Minibinder variants against a MerR family transcriptional regulator

Target sequence: MQIGELSRACGLSCEALRFYERKGLIQARRGENGYRHYAPGTEQLVRYIRAAQQLGFTLAEIGHELPLLWQAPDASQAVRQVLARKLQDLDARIQAMKALREELSRQLGLACPLGSMY

Starting binder sequence: SEKVERVRKKVREAFQSIKEDVKSGKFSDKELGLFFFMQYFRFKEEGEVDSEEVIEIVYEEYEKFKKELKQ

The site on the regulator was largely helical, comprising a stretch from Gln44 to Leu55, a mostly nonpolar segment from Ile62 to the loop residue Trp70, and a helix from Ala75 to Leu83. Loops around Leu25 and Pro40 and the strand residue Arg29 completed it.

All structures, and all effects of mutation on binding, were computed rather than measured. Each mutant was made from and compared with the incumbent, the best design so far. Mutated positions belong to the binder, and their contact partners to the target. The first incumbent, the starting design, could not be placed reliably on the target.

1. Phe27Gln changed a loop residue and Lys44Ala a residue of helix 2, neither with assignable contacts. The pair was predicted to impair binding. The mutant's placement also remained uncertain, so no contact explained the result.

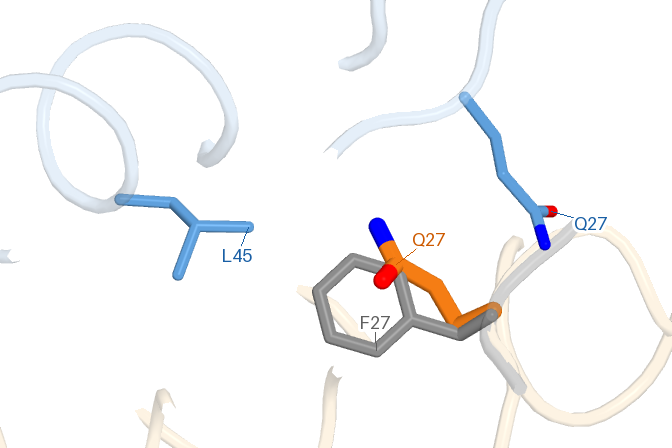
Phe27Gln near target Gln27 and Leu45, with the old binder laid onto the new pose (old side chain gray, new orange, target residues blue). Here and below, any dashes link polar atoms that lie close in one sampled model; the text counts only contacts that most of the models share.

2. Asp21Gln, Gln39Ile and Tyr59Ser altered one residue in each of the three helices, none with known partners. The calculation disfavored this mutant, and no dependable binding mode emerged. Losing a charge or an aromatic ring may have contributed.

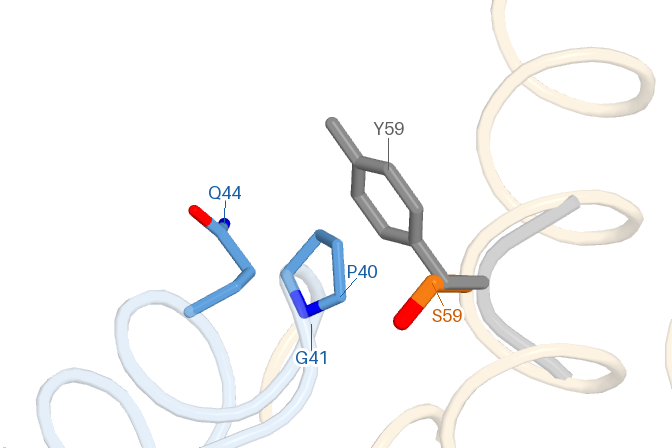
Tyr59Ser with target Pro40, Gly41 and Gln44.

3. Phe27Glu in the loop was combined with Phe41Met and Glu45His in helix 2, all at positions of undefined contact. The set was predicted to be deleterious. The complex stayed unresolved, although replacing two phenylalanines plausibly removed useful nonpolar surface.

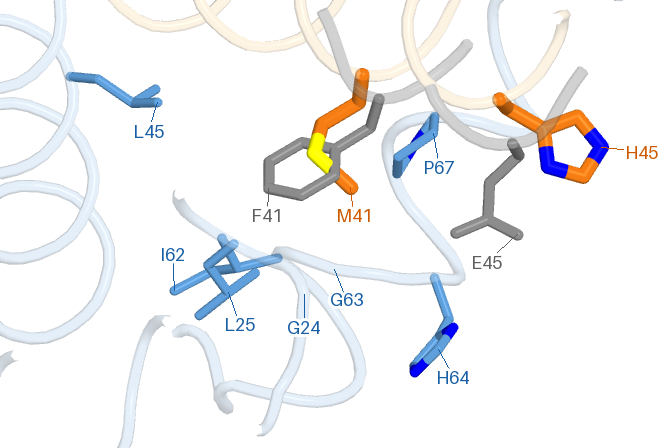
Phe41Met and Glu45His with target Leu25, Ile62, His64 and Pro67.

4. Phe35Leu and Tyr40Arg in helix 2 accompanied Glu56Gly in helix 3, again without established partners. Binding was predicted to be impaired. No interface could be trusted, but the flexible glycine may have destabilized its helix.

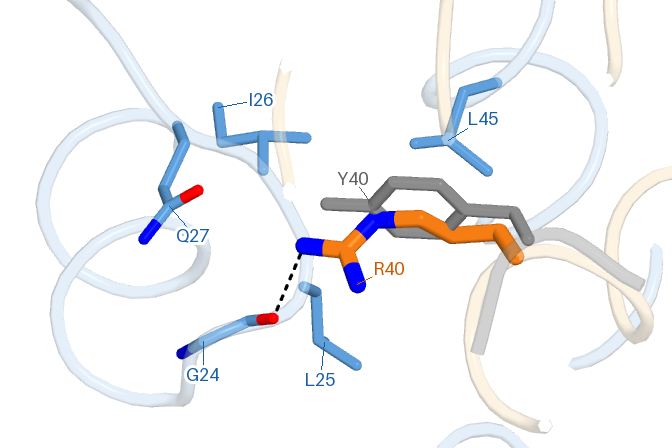
Tyr40Arg with target Leu25, Gln27 and Leu45.

5. Phe27Asp put a charge in the loop, while Glu31Leu and Phe36Met altered helix 2; the original contacts were unknown. This combination was disfavored by the calculation. Its orientation on the target stayed doubtful, leaving the cause open.

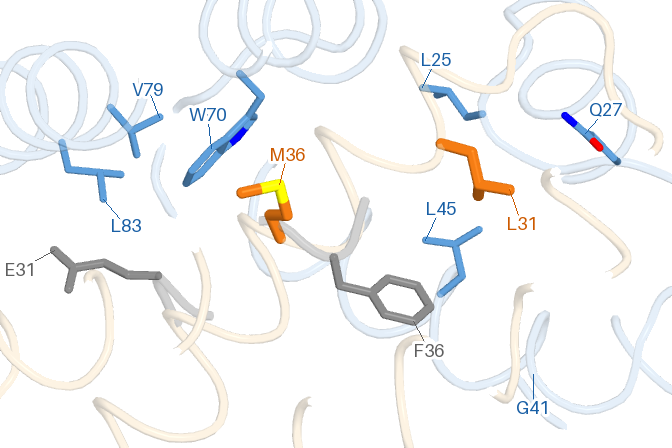
Phe36Met and Glu31Leu with target Leu45, Trp70, Val79 and Leu83.

6. Asp21Ser removed a charge from helix 1 and Phe36Met a ring from helix 2, neither with a defined partner. Together they were predicted to be deleterious, and no reliable structure was available to show why.

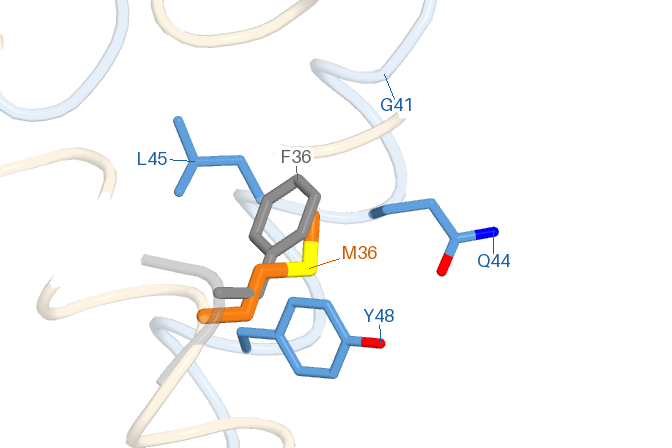
Phe36Met with target Gln44, Leu45 and Tyr48.

7. Glu31Phe and Arg42Pro replaced two charged residues of helix 2 whose contacts were undetermined. The calculation disfavored the pair. Placement remained ambiguous; proline, which lacks a backbone amide hydrogen, may have disrupted the helix.

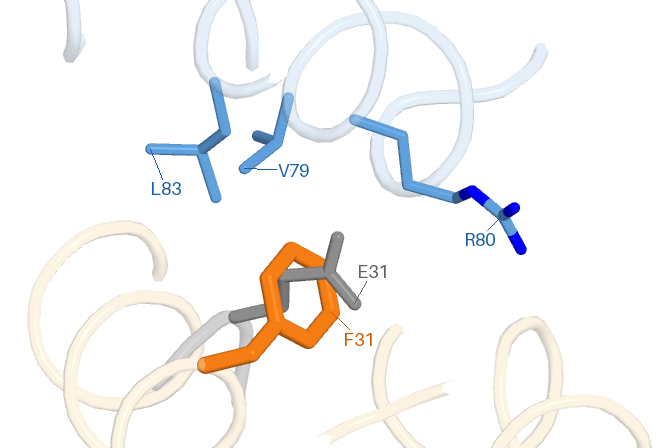
Glu31Phe with target Val79, Arg80 and Leu83.

8. Phe41Met and Arg42Glu removed a ring and reversed a charge at adjacent helix 2 positions with no assigned partners. They were predicted to impair binding. With the complex still poorly defined, neither could be linked to a lost contact.

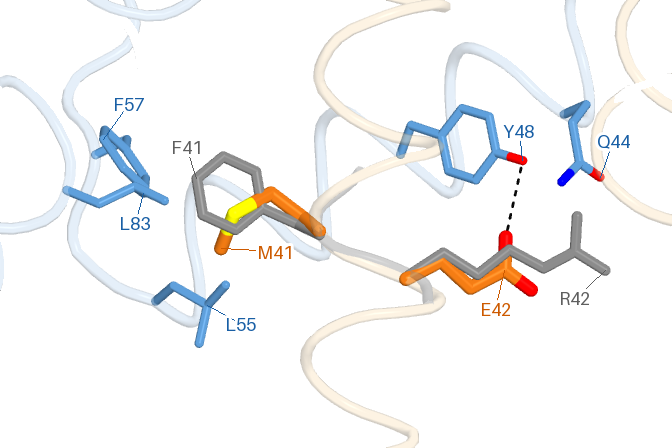
Phe41Met and Arg42Glu near target Gln44, Tyr48 and Leu55, with the old binder laid onto the new pose.

9. Asp21Glu lengthened an acidic side chain in helix 1, and Phe36Tyr added a hydroxyl in helix 2; neither original residue had assignable contacts. The mutant was predicted to improve binding and became the incumbent. It adopted a well-defined pose, in which Glu21 formed a hydrogen bond to target Ser76 and a salt bridge with Arg80, while Tyr36 lay against Gln44, Leu45 and Tyr48. The extra methylene probably helped the carboxylate reach its partners, although the mutations were not tested separately.

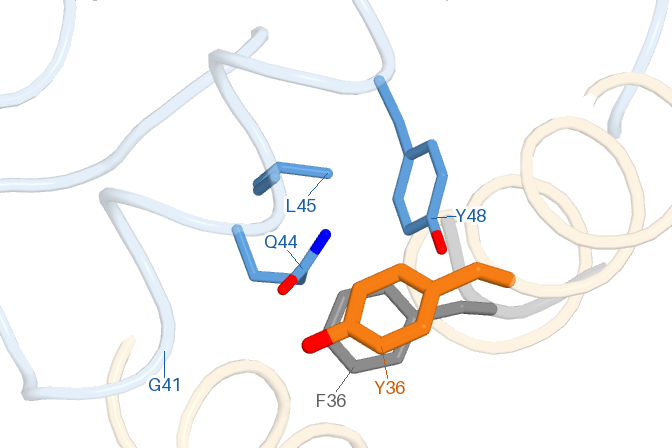
Phe36Tyr with target Gly41, Gln44, Leu45 and Tyr48.

10. Gly33Ala changed a helix 2 residue that grazed target Tyr48, and Glu63Gln a helix 3 residue with no persistent target contact. The pair was predicted to be deleterious. The defined pose was lost, which such sparse contacts did not explain.

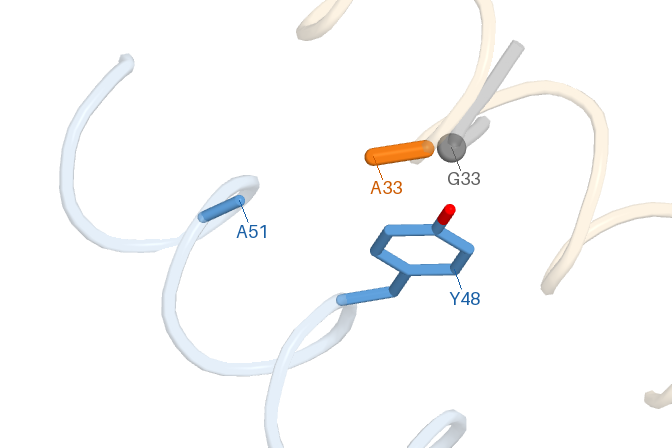
Gly33Ala with target Tyr48 and Ala51.

11. Arg42Leu and Glu56Val replaced residues resting, respectively, on target Trp70 and on Ala39 and Pro40. The calculation disfavored the mutant, which could no longer be placed reliably. Leucine may have covered the indole less well than the long arginine did, and valine generally suits helices poorly.

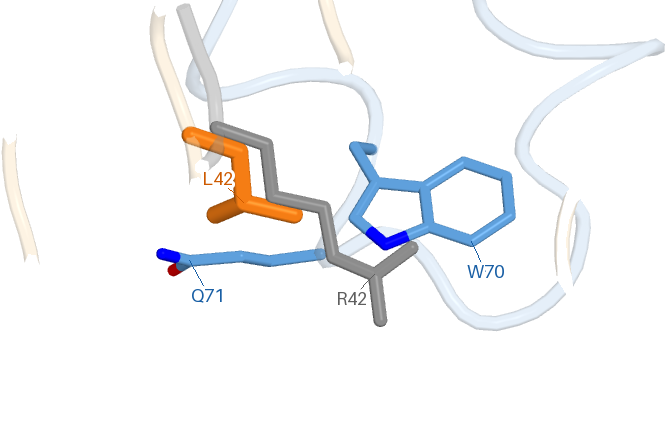
Arg42Leu with target Trp70 and Gln71.

12. Glu31Leu, Phe37Tyr and Ile55His were introduced together. Glu31 had touched target Val79 and Leu83 and paired with Arg80; Phe37 had met Tyr48 and Ala52; and Ile55, in helix 3, had contacted Gly41 and Leu45. Binding was predicted to be severely impaired, and the pose became uncertain. Losing the salt bridge and placing polar groups against nonpolar surface were both plausible causes.

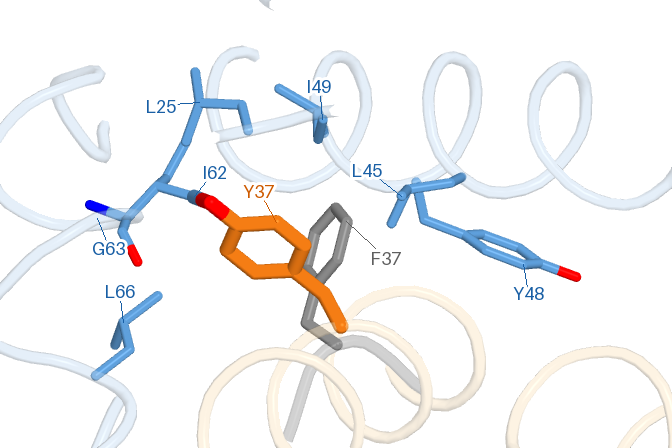
Phe37Tyr with target Leu45, Tyr48, Ile49 and Ile62.

13. Glu21Trp replaced the partner of target Ser76 and Arg80, while Phe41Trp enlarged a ring seated among Leu25, Ile62, Gly63 and Pro67. The calculation strongly disfavored this mutant and gave no clear binding mode. Tryptophan could not retain the salt bridge at position 21 and may have been too large at 41.

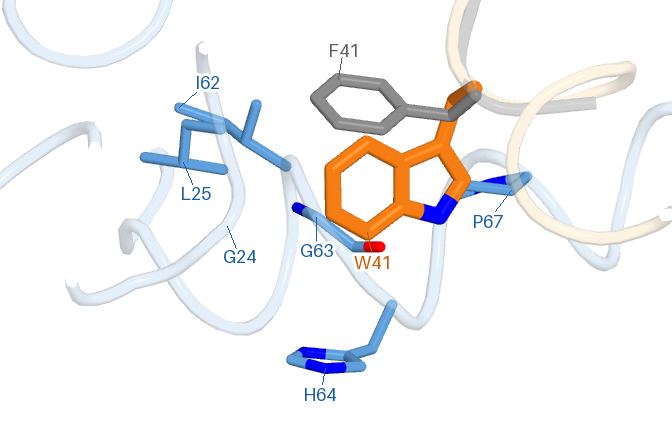
Phe41Trp near target Leu25, Ile62, Gly63 and Pro67, with the mutant laid onto the earlier design's pose.

14. Phe27Leu altered the loop residue lying on target Ser76, and Met38Phe a helix 2 residue in marginal contact with Leu66, Leu69, Trp70, Ala78 and Val79. The predicted effect was deleterious, and new contacts could not be assigned. A rigid ring may have fitted this nonpolar patch less readily than flexible methionine.

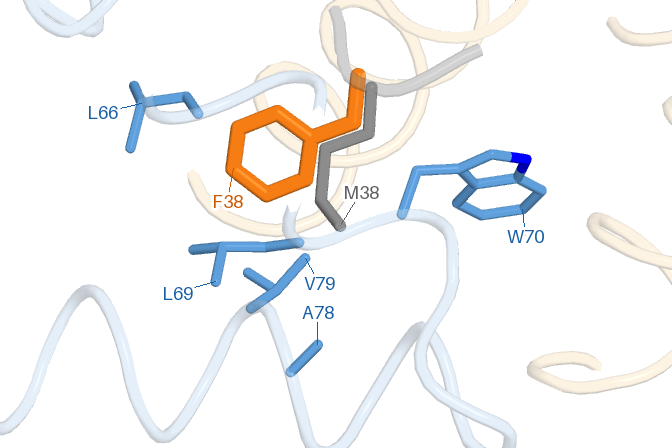
Met38Phe with target Leu66, Leu69, Trp70 and Val79.

15. Ala14Met in helix 1 and Arg42Pro in helix 2 changed two residues that both touched target Trp70. They were predicted to impair binding, and the complex became ill defined. Crowding by methionine or helix distortion by proline could have been responsible.

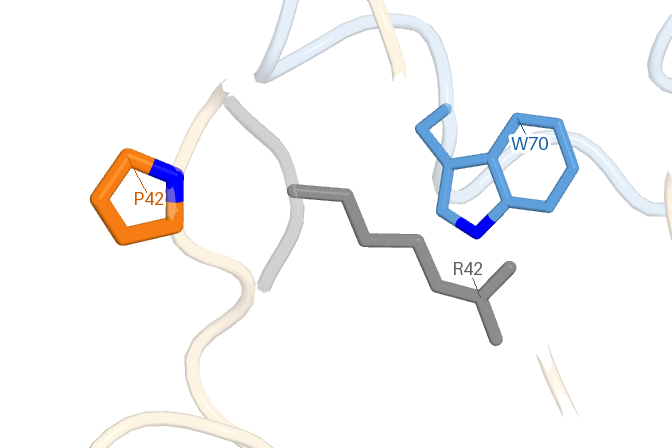
Arg42Pro near target Trp70, with the mutant laid onto the earlier design's pose.

16. Gly33Ala, Tyr36Phe and Phe37Ile reshaped the face of helix 2 opposite target Tyr48. Gly33 had only brushed that ring, whereas Tyr36 had contacted it along with Gln44 and Leu45, and Phe37 along with Ala52. Strongly favored by the calculation, this mutant became the incumbent. Ala33 now rested on Tyr48, Phe36 kept the same partners, and Ile37 met Tyr48 and Ile49. Binder Tyr62 also gained contact with Tyr48, while Tyr40 lost its packing and backbone hydrogen bond to Leu25, and Glu52 left Ala39. A closer nonpolar fit around Tyr48 probably outweighed these losses. No single mutation could be credited, and the presence of Gly33Ala in mutant 10 suggested that the accompanying changes mattered.

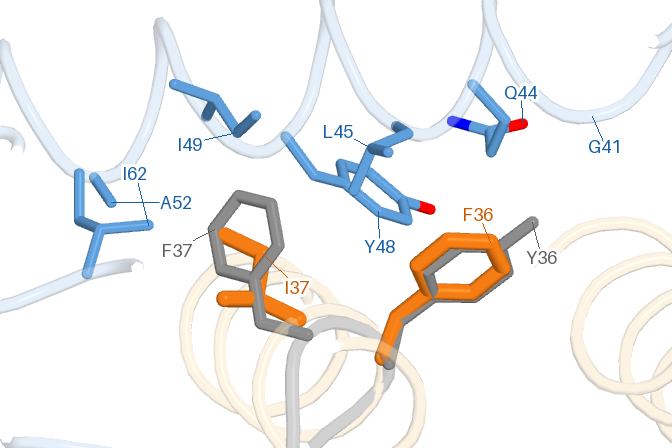
Phe37Ile and Tyr36Phe with target Gln44, Leu45, Tyr48 and Ile49.

17. Phe27Leu shrank a side chain lying against target Ser76 and Val79, and Arg42Glu reversed the charge of one lying on Trp70. The pair was predicted to be highly deleterious. Leu27 only skimmed Ser76 and Arg80, Glu42 scarcely reached Pro67 and Trp70, and binder Ala14 and Gln39 also lost contact with Trp70. Loosened packing around the indole and at the binder loop was the likely cause.

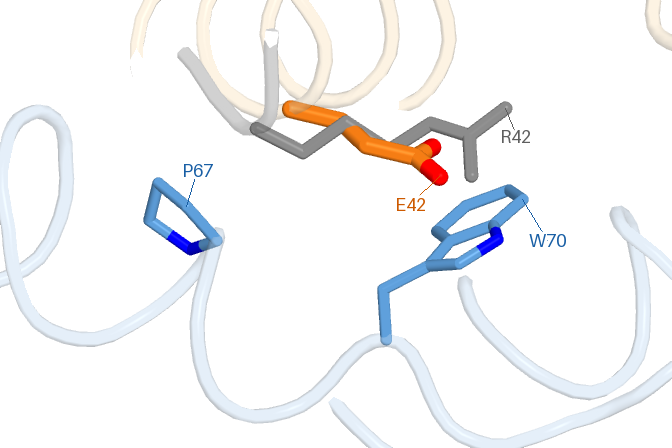
Arg42Glu with target Pro67 and Trp70.

18. Lys30Ile and Phe35Val both fell in helix 2, where Lys30 had contacted target Leu55, and Phe35 had contacted Trp70, Ala75 and Val79. Binding was predicted to improve, and both mutations were retained. Ile30 touched Ala51 as well as Leu55, Val35 kept only Val79, and binder Ser17 gained a hydrogen bond to the backbone of Pro73. Isoleucine probably suited the nonpolar patch better than lysine, and the smaller valine may have let helix 1 approach, but their contributions were not separated.

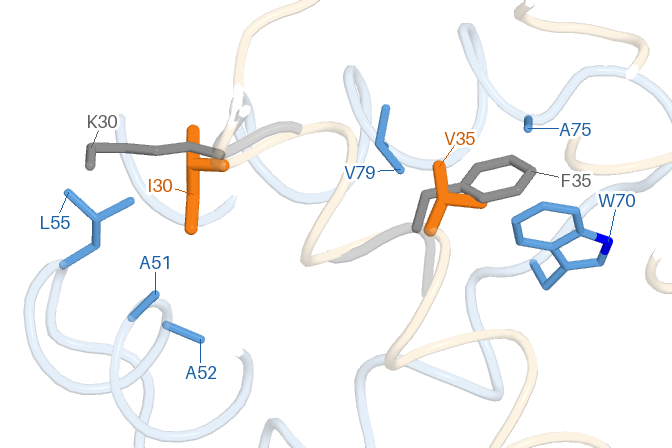
Phe35Val and Lys30Ile with target Ala51, Leu55, Trp70 and Val79.

Mutant 18 was the best design overall. It differed from the start by Asp21Glu, Lys30Ile, Gly33Ala, Phe35Val and Phe37Ile, position 36 having returned to phenylalanine. The calculation favored it strongly over the starting design and modelled its interface with confidence.

Final binder sequence: SEKVERVRKKVREAFQSIKEEVKSGKFSDIELALVFIMQYFRFKEEGEVDSEEVIEIVYEEYEKFKKELKQ

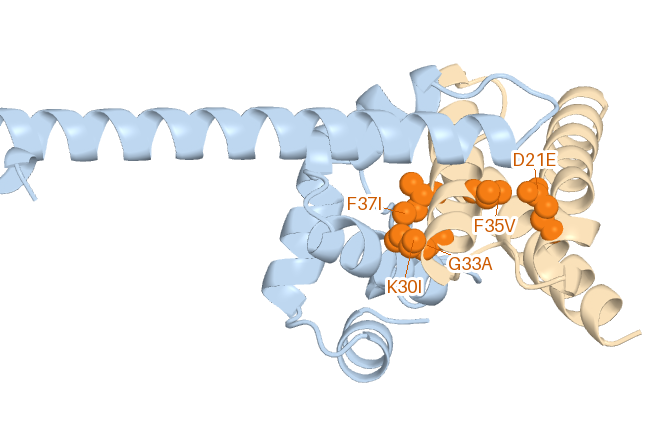
The whole final complex, with the target pale blue, the binder pale orange and the side chains that differ from the start as orange spheres.

The predictions favored an interface carried by a largely nonpolar face of binder helix 2. Ala33, Phe36 and Ile37 gathered around target Tyr48, while the branched aliphatic residues Ile30 and Val35 met Leu55 and Val79, respectively. Flexible Met38 and aromatic Phe41 covered the target segment from Ile62 to Trp70, and long Arg42 joined Gln39 and small Ala14 against Trp70. Helix 1 supplied polar anchors, a glutamate at 21 for Ser76 and Arg80 and a serine at 17 for the target backbone, and the loop kept an aromatic ring at 27. Helix 3 added packing through Ile55, Tyr59 and Tyr62, and binder Asp50 and Glu52 paired with target Arg29.

The calculations disfavored mutants that replaced Phe27, Glu31, Phe41 or Arg42, put bulkier residues at 14 or 38 or tryptophan at 21, or added polar groups at 37 and 55. Because every mutant carried several mutations, these preferences applied more firmly to the combinations than to any single position.